# Mutating a minibinder against a DUF2190 family protein

Target, a DUF2190 family protein from Oecophyllibacter saccharovorans: MAVTPLSLQPGLALQQGLQTVFTAPGGTTVVTSGVAANSADSITTLSVSVTRAGGQAVFLIPARQVATMGTDLLPELSGLVLNKGDVLSAGGAGLQLVLNGYSLS

Starting design, a 92-residue minibinder: SREELREFLKELARNAGDEITDEEIDNLFRYLSPEDFENMVDFYEKFKGDKEKIRLVFEVVKRRGKYLPEMSPGAREFKISEFRKLLKILSQ

Backbone model:
Amino acid sequence: MAVTPLSLQPGLALQQGLQTVFTAPGGTTVVTSGVAANSADSITTLSVSVTRAGGQAVFLIPARQVATMGTDLLPELSGLVLNKGDVLSAGGAGLQLVLNGYSLS
Amino acid sequence: SREELREFLKELARNAGDEITDEEIDNLFRYLSPEDFENMVDFYEKFKGDKEKIRLVFEVVKRRGKYLPEMSPGAREFKISEFRKLLKILSQ
């Protein structure tokens, strides 16, 4: 089994509504770290969900405020295992999102 | 013993090129089962020469030690089940 570091989401400016931020490819993906950084001058609410292929969205972070100039380290995402077609979605107007992890093959 | 497991976790951290605090270790003792530690030791003995597997597992373990106390009981249960799933996959 090969274990390869992977930039899952190298950088994305989030909108208020949930949007796809990563769709897992074939094999297995493990999320290990990420940041959601608020460079806006107001508090923004972060939401993160996972949707398994053929399933319903499940919130990992339903709503969490991120202070102005604050950074959320997304501890709920660490170690999350994703199979082919699983989708991570996130929302939070003005947040910048980065996700890192590993591909297992 | 717990003392041996503490030294094991510090060795795992060093092998991953990182470190782990005694507070993080104590949190792991609080929330993980003896079987979880046995599985981590077995994993380490099998794969200690595989730097990427070691780094991945340690990164996940360290984050558990840091953040599990801040989570609700339901969130902790989910994160522990995800860790067990990961170890099973990587041990194949």

The site on the target was largely nonpolar. Its strands contributed V3, P5, V30, L60, L80, V81, Y102 and L104, along with the small polar T28, T32 and S33. Beside them lay a helical turn at P75–L77, followed by S78 and G79, while M1 and the charged R52 sat in loops. The binder met this surface with helices 4 and 5.

All structures here were computed, and every effect on binding came from calculation rather than experiment. A script chose the mutations, and each mutant was built on, and compared with, the best design so far.

## 1. E59→R

The E59→R mutant's predicted affinity for the target decreased. In helix 4 of the binder, E59 had rested against the target's T32 and hydrogen-bonded to it. The longer, positively charged arginine gave up that contact and bonded to the target's Y102 instead, apparently a poor trade. The starting design was kept.

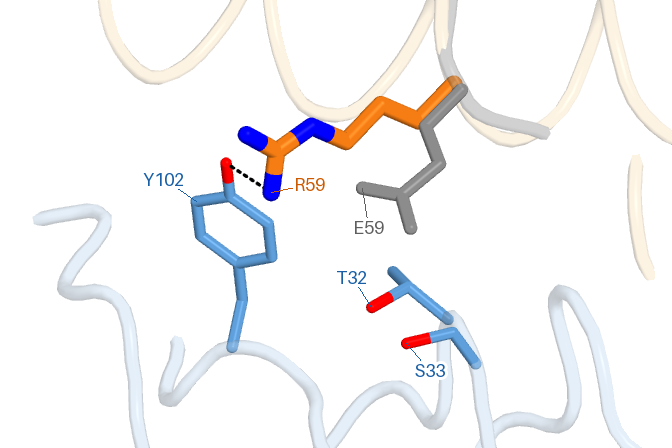
E59→R near the target's T32, S33 and Y102, with the old side chain in gray, the new one in orange and target residues in blue. Dashes in these pictures mark polar contacts in a single prediction; the text counts only contacts that most of the models share.

## 2. E52→M and L56→F

The mutant carrying E52→M and L56→F was predicted to bind far less avidly than the best design so far. Both positions lay in helix 4, where E52 had covered the target's V3 and P5, and L56 had nestled among its V3, V30 and Y102. The mutant could not be placed reliably on the target, so its contacts were unknown. A rigid phenyl ring may have crowded the space that leucine filled, but the two mutations could not be judged separately. Neither was kept.

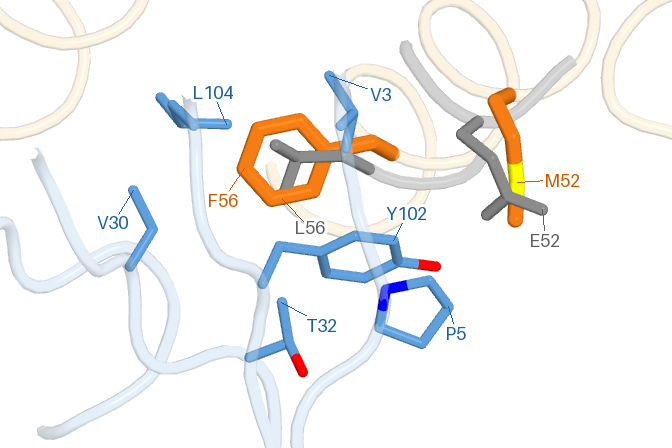
E52→M and L56→F, with the target's V3, P5, V30, T32, Y102 and L104.

## 3. R55→L

With R55→L, the complex was expected to form about as readily as before. This helix 4 position only grazed the target's Y102, whether it held arginine or leucine. Elsewhere, the binder's R63 lost contact with the target's S33, at no evident net cost. Position 55 seemed too peripheral for a hydrophobic side chain to help, and arginine stayed.

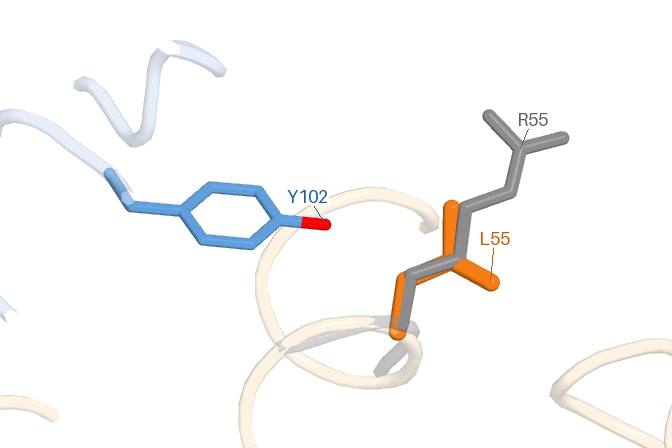
R55→L beside the target's Y102.

## 4. V60→Y and E82→R

When V60→Y and E82→R were modeled together, the complex was strongly destabilized. The binder's V60, in helix 4, had sat against the target's G79, and E82, in helix 5, had hydrogen-bonded to the backbone of the target's V81. No trustworthy arrangement of the complex emerged. Tyrosine may have been too bulky for a close approach to glycine, and arginine could not accept a hydrogen bond as a carboxylate does. Either could have been responsible, and both were dropped.

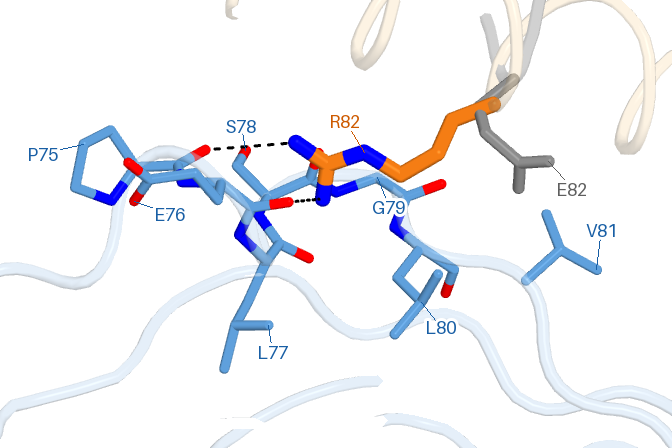
E82→R beside the target's stretch from P75 to V81.

## 5. G74→E and A75→L

For the mutant with G74→E and A75→L, expected binding was stronger than that of the best design so far. Neither of these helix 5 positions had made lasting contact with the target. Position 74 still made none, but the new L75 lay against the target's E76, whose side chain offers nonpolar carbons below its charged tip. That added contact was a plausible source of the gain, although replacing a flexible glycine might also have steadied the helix. Both mutations were carried forward, with the credit unresolved.

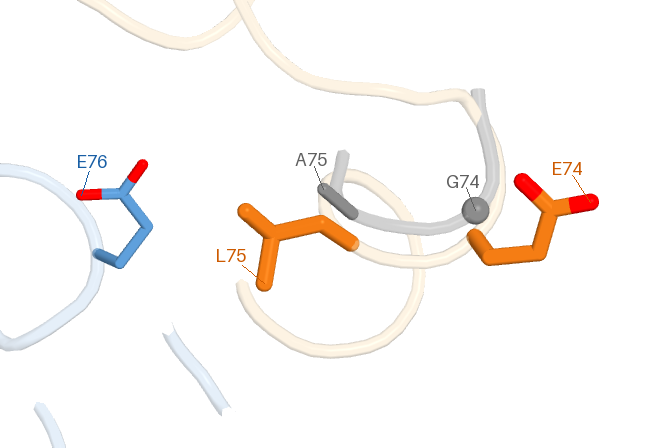
G74→E and A75→L, with the target's E76.

## 6. E52→K and E59→D

Once E52→K and E59→D were made, the predicted interaction with the target was undermined. In the binder, K52 still reached the target's V3 but no longer its P5. D59, a carbon shorter than glutamate, lost the hold on the target's T32 and merely brushed S78 and Y102. Helix 4 thus gave up contact at both positions, and either loss could have mattered. The pair was discarded.

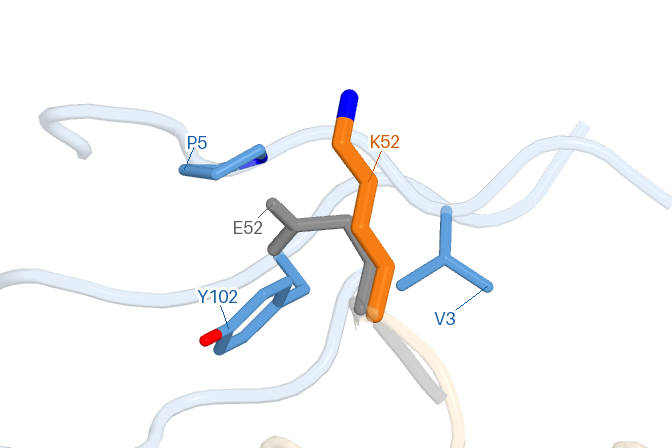
E52→K, with the target's V3, P5 and Y102.

## 7. E59→Y and F78→H

Predicted affinity fell sharply for the mutant combining E59→Y and F78→H. The binder's Y59 stayed against the target's T32 and hydrogen-bonded to its backbone. In helix 5, F78 had pressed into the target's L60 and L80, whereas the smaller, more polar histidine only skimmed R52 and L80. The binder's K85 also moved away from the like-charged target R52, which did not rescue the mutant. Lost hydrophobic packing at position 78 seemed the likelier cause, though it was not tested alone. Neither mutation was kept.

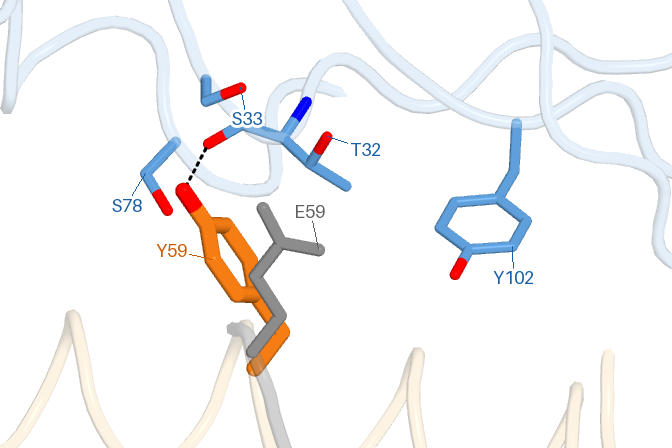
E59→Y, with the target's T32, S33, S78 and Y102.

## 8. L86→M

The L86→M mutant was predicted to bind more avidly than the best design so far. Leucine and methionine both met the target's V30 from helix 5, so the contacts did not explain the gain. The unbranched, more flexible methionine may simply have fitted this nonpolar surface better. M86 joined E74 and L75 in the design.

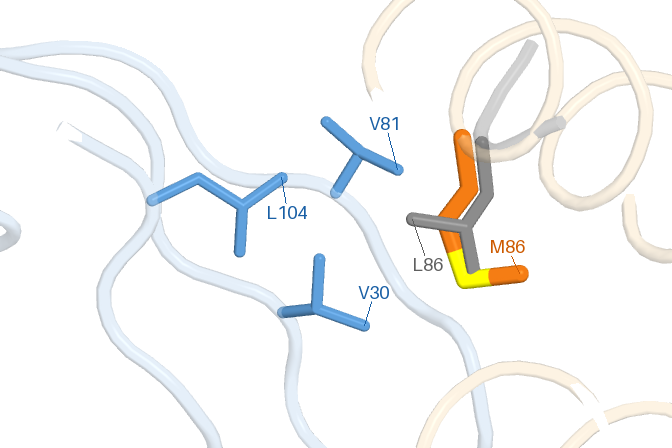
L86→M, with the target's V30, V81 and L104.

## 9. Y67→H

With Y67→H, the complex was expected to form less readily. Y67, in helix 4, had lain against the target's P75, and histidine kept that partner, so no lost contact accounted for the result. Aromatic rings stack well on proline, and the larger tyrosine ring perhaps did so better than the more polar imidazole. Tyrosine was retained.

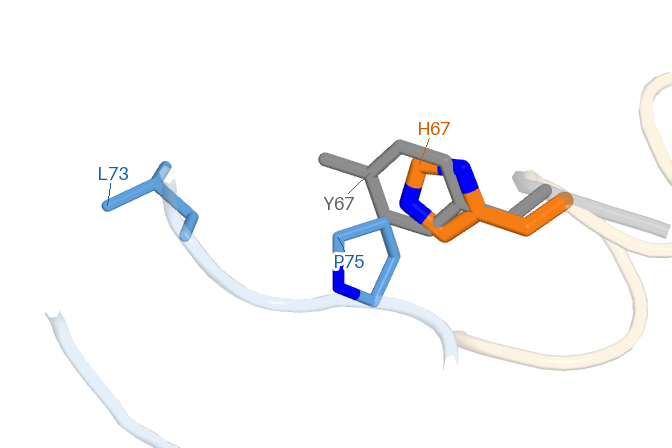
Y67→H, with the target's L73 and P75.

## 10. E52→L

When E52→L was modeled, the complex was stabilized. Leucine touched the same target residues as glutamate had, V3 and P5. Both are nonpolar, so the gain probably came from covering them with hydrocarbon instead of holding a charge beside them. This fitted the setback with lysine in mutant 6. Methionine, also nonpolar, had fared badly in mutant 2, but only in the company of L56→F. L52 was carried forward.

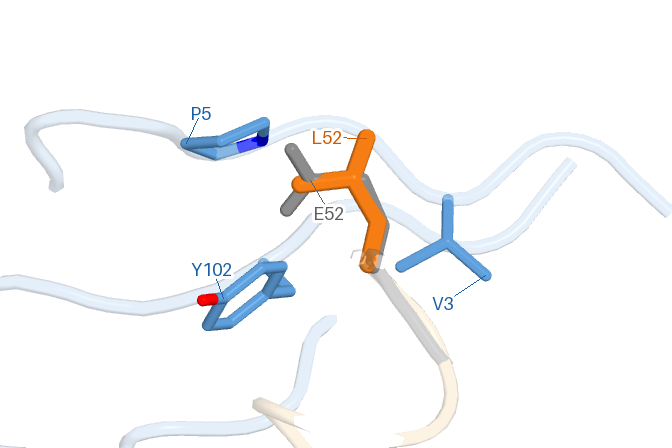
E52→L, with the target's V3, P5 and Y102.

## 11. E82→A

For the E82→A mutant, expected binding was much weaker than that of the best design so far. By this stage the binder's E82 formed a salt bridge with the target's R52, lay against L80 and hydrogen-bonded to the backbone of V81. Alanine lost all of this and only grazed the target's G79 and V81. The binder's K85 again drew away from the target's R52, without making up the loss. As a lone mutation, this one showed how heavily the modeled interface depended on E82, probably for both its charge and its reach. Glutamate stayed.

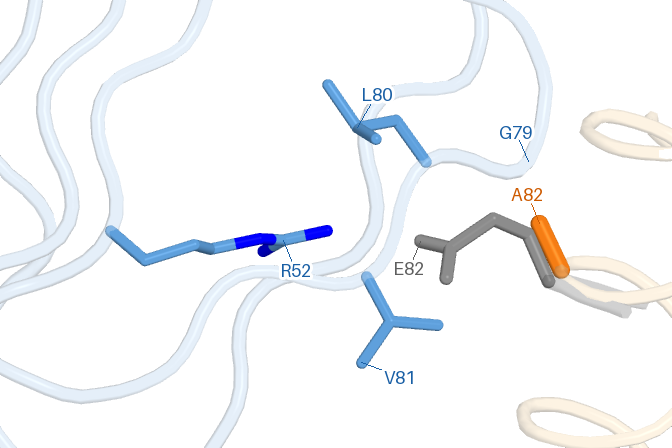
E82→A, with the target's R52, G79, L80 and V81.

## 12. M71→G and E82→V

Once M71→G and E82→V were made, the computed interaction was severely undermined. The binder's M71, in the loop between helices 4 and 5, had been touching the target's P75, and glycine left no side chain to do so. Valine could supply neither the salt bridge nor the hydrogen bond of E82. The mutant's position on the target was too uncertain to read contacts from. Given mutant 11, losing E82 may have been enough, leaving the role of M71 unsettled. Both were dropped.

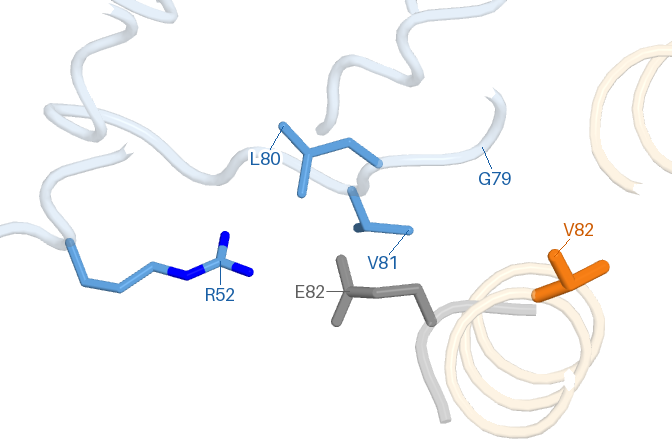
E82→V, with the mutant laid onto the earlier design's pose beside the target's R52, G79, L80 and V81.

## 13. L56→F and E82→K

The mutant with L56→F and E82→K had far lower predicted affinity. The binder's L56 had been seated against the target's V30 and Y102, and lysine at 82 put a positive charge where the partner of the target's R52 had been. Again there was no dependable model of the complex. Both mutants containing F56 had now fared this way, but the charge reversal offered an explanation of its own, so the case against phenylalanine remained circumstantial. Neither mutation was kept.

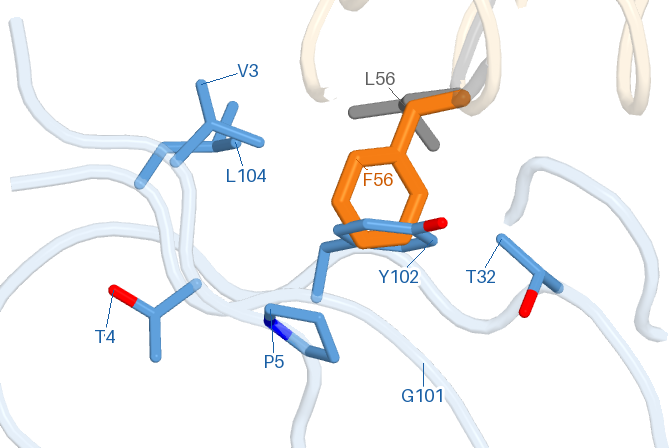
L56→F, with the mutant laid onto the earlier design's pose near the target's V3, P5, T32, Y102 and L104.

## 14. L75→E

The L75→E mutant was predicted to bind less avidly than the best design so far. The binder's leucine had rested on the target's E76, and glutamate replaced that contact with a close approach between negative charges. Repulsion and lost packing probably both contributed. Leucine was retained.

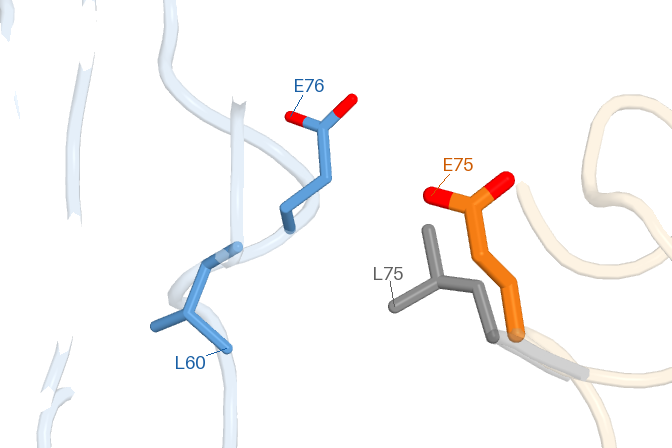
L75→E, with the target's L60 and E76.

## 15. L75→H

With L75→H, the complex was expected to form less readily. Histidine lost the contact with the target's E76 and made only glancing contact with its L60. Since histidine carries no negative charge, this suggested that avoiding repulsion was not enough, and that the packing of leucine was useful in itself. L75 stayed.

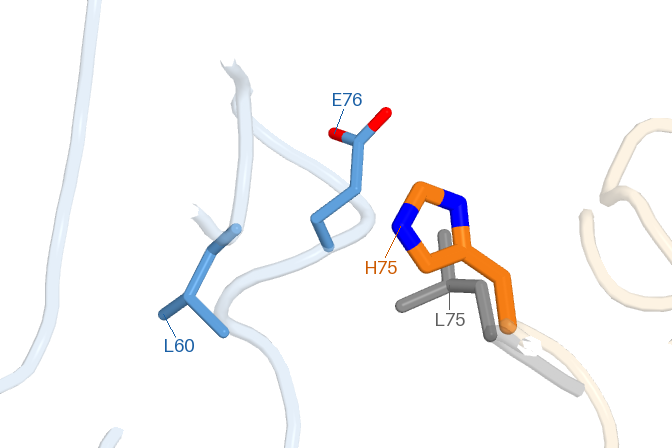
L75→H, with the target's L60 and E76.

## 16. R63→L and I89→Y

When R63→L and I89→Y were modeled together, the complex was strongly destabilized. In helix 4, L63 kept arginine's contact with the target's S78. In helix 5, Y89 kept isoleucine's contact with the target's M1, extended to T28 and L104, and hydrogen-bonded to T28. Elsewhere, the binder's R64 gained a hydrogen bond to the target's S78, while E59 slipped off T32. These mostly added contacts did not explain so large a decline, and it could not be assigned to either mutation. Both were discarded.

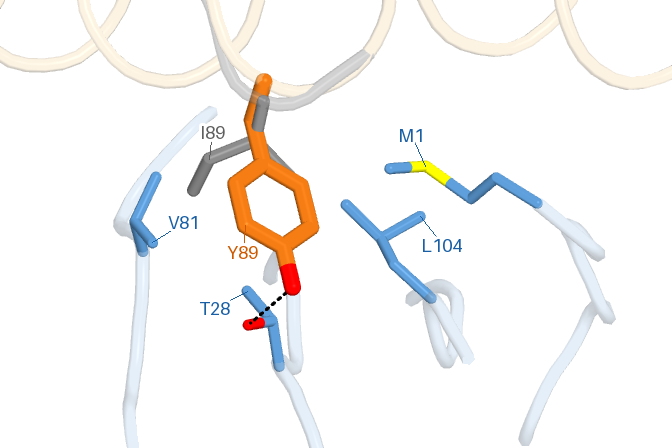
I89→Y, with the target's M1, T28, V81 and L104.

## The best design

The best design overall was mutant 10, which carried E52→L, G74→E, A75→L and L86→M. It was predicted to bind much more strongly than the starting design, and its interface was modeled with confidence.

Final sequence: SREELREFLKELARNAGDEITDEEIDNLFRYLSPEDFENMVDFYEKFKGDKLKIRLVFEVVKRRGKYLPEMSPELREFKISEFRKMLKILSQ

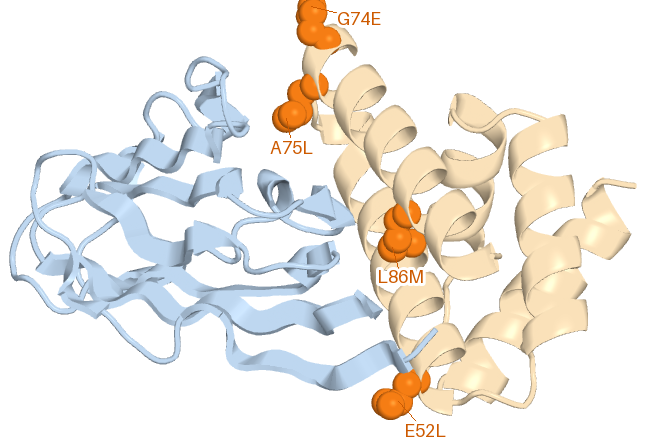
The whole final complex, with the target in pale blue, the binder in pale orange and the side chains that differ from the start as orange spheres.

## What the predictions favored

The clearest preference was for glutamate at binder position 82, pairing with the target's R52 and bonding to the backbone of V81. Every mutant lacking it fared much worse. Glutamate was also favored over arginine at binder position 59, beside the target's T32, although only packing remained there in the final model. The binder's R64 and K79 supplied further hydrogen bonds to the target's backbone around E76 and S78, but were never varied.

Around these polar contacts, the predictions favored well-fitted hydrophobic side chains on the binder: leucine at 52 over the target's V3 and P5, leucine at 75 against its E76, methionine at 86 on its V30, and tyrosine at 67 on its P75. Evidence from paired mutations also supported keeping the binder's L56 against V30 and Y102, V60 against G79, and F78 against L60 and L80.

The predictions argued against removing or reversing the charge at binder position 82, placing a charge at 52 or an acid at 75, and substituting histidine at 67 or 75. Larger aromatic rings at 56, 60 and 89 appeared only in poorly performing pairs, so they warranted caution. Added hydrophobicity at the peripheral position 55 brought no predicted benefit, and extra contacts alone did not ensure a better design.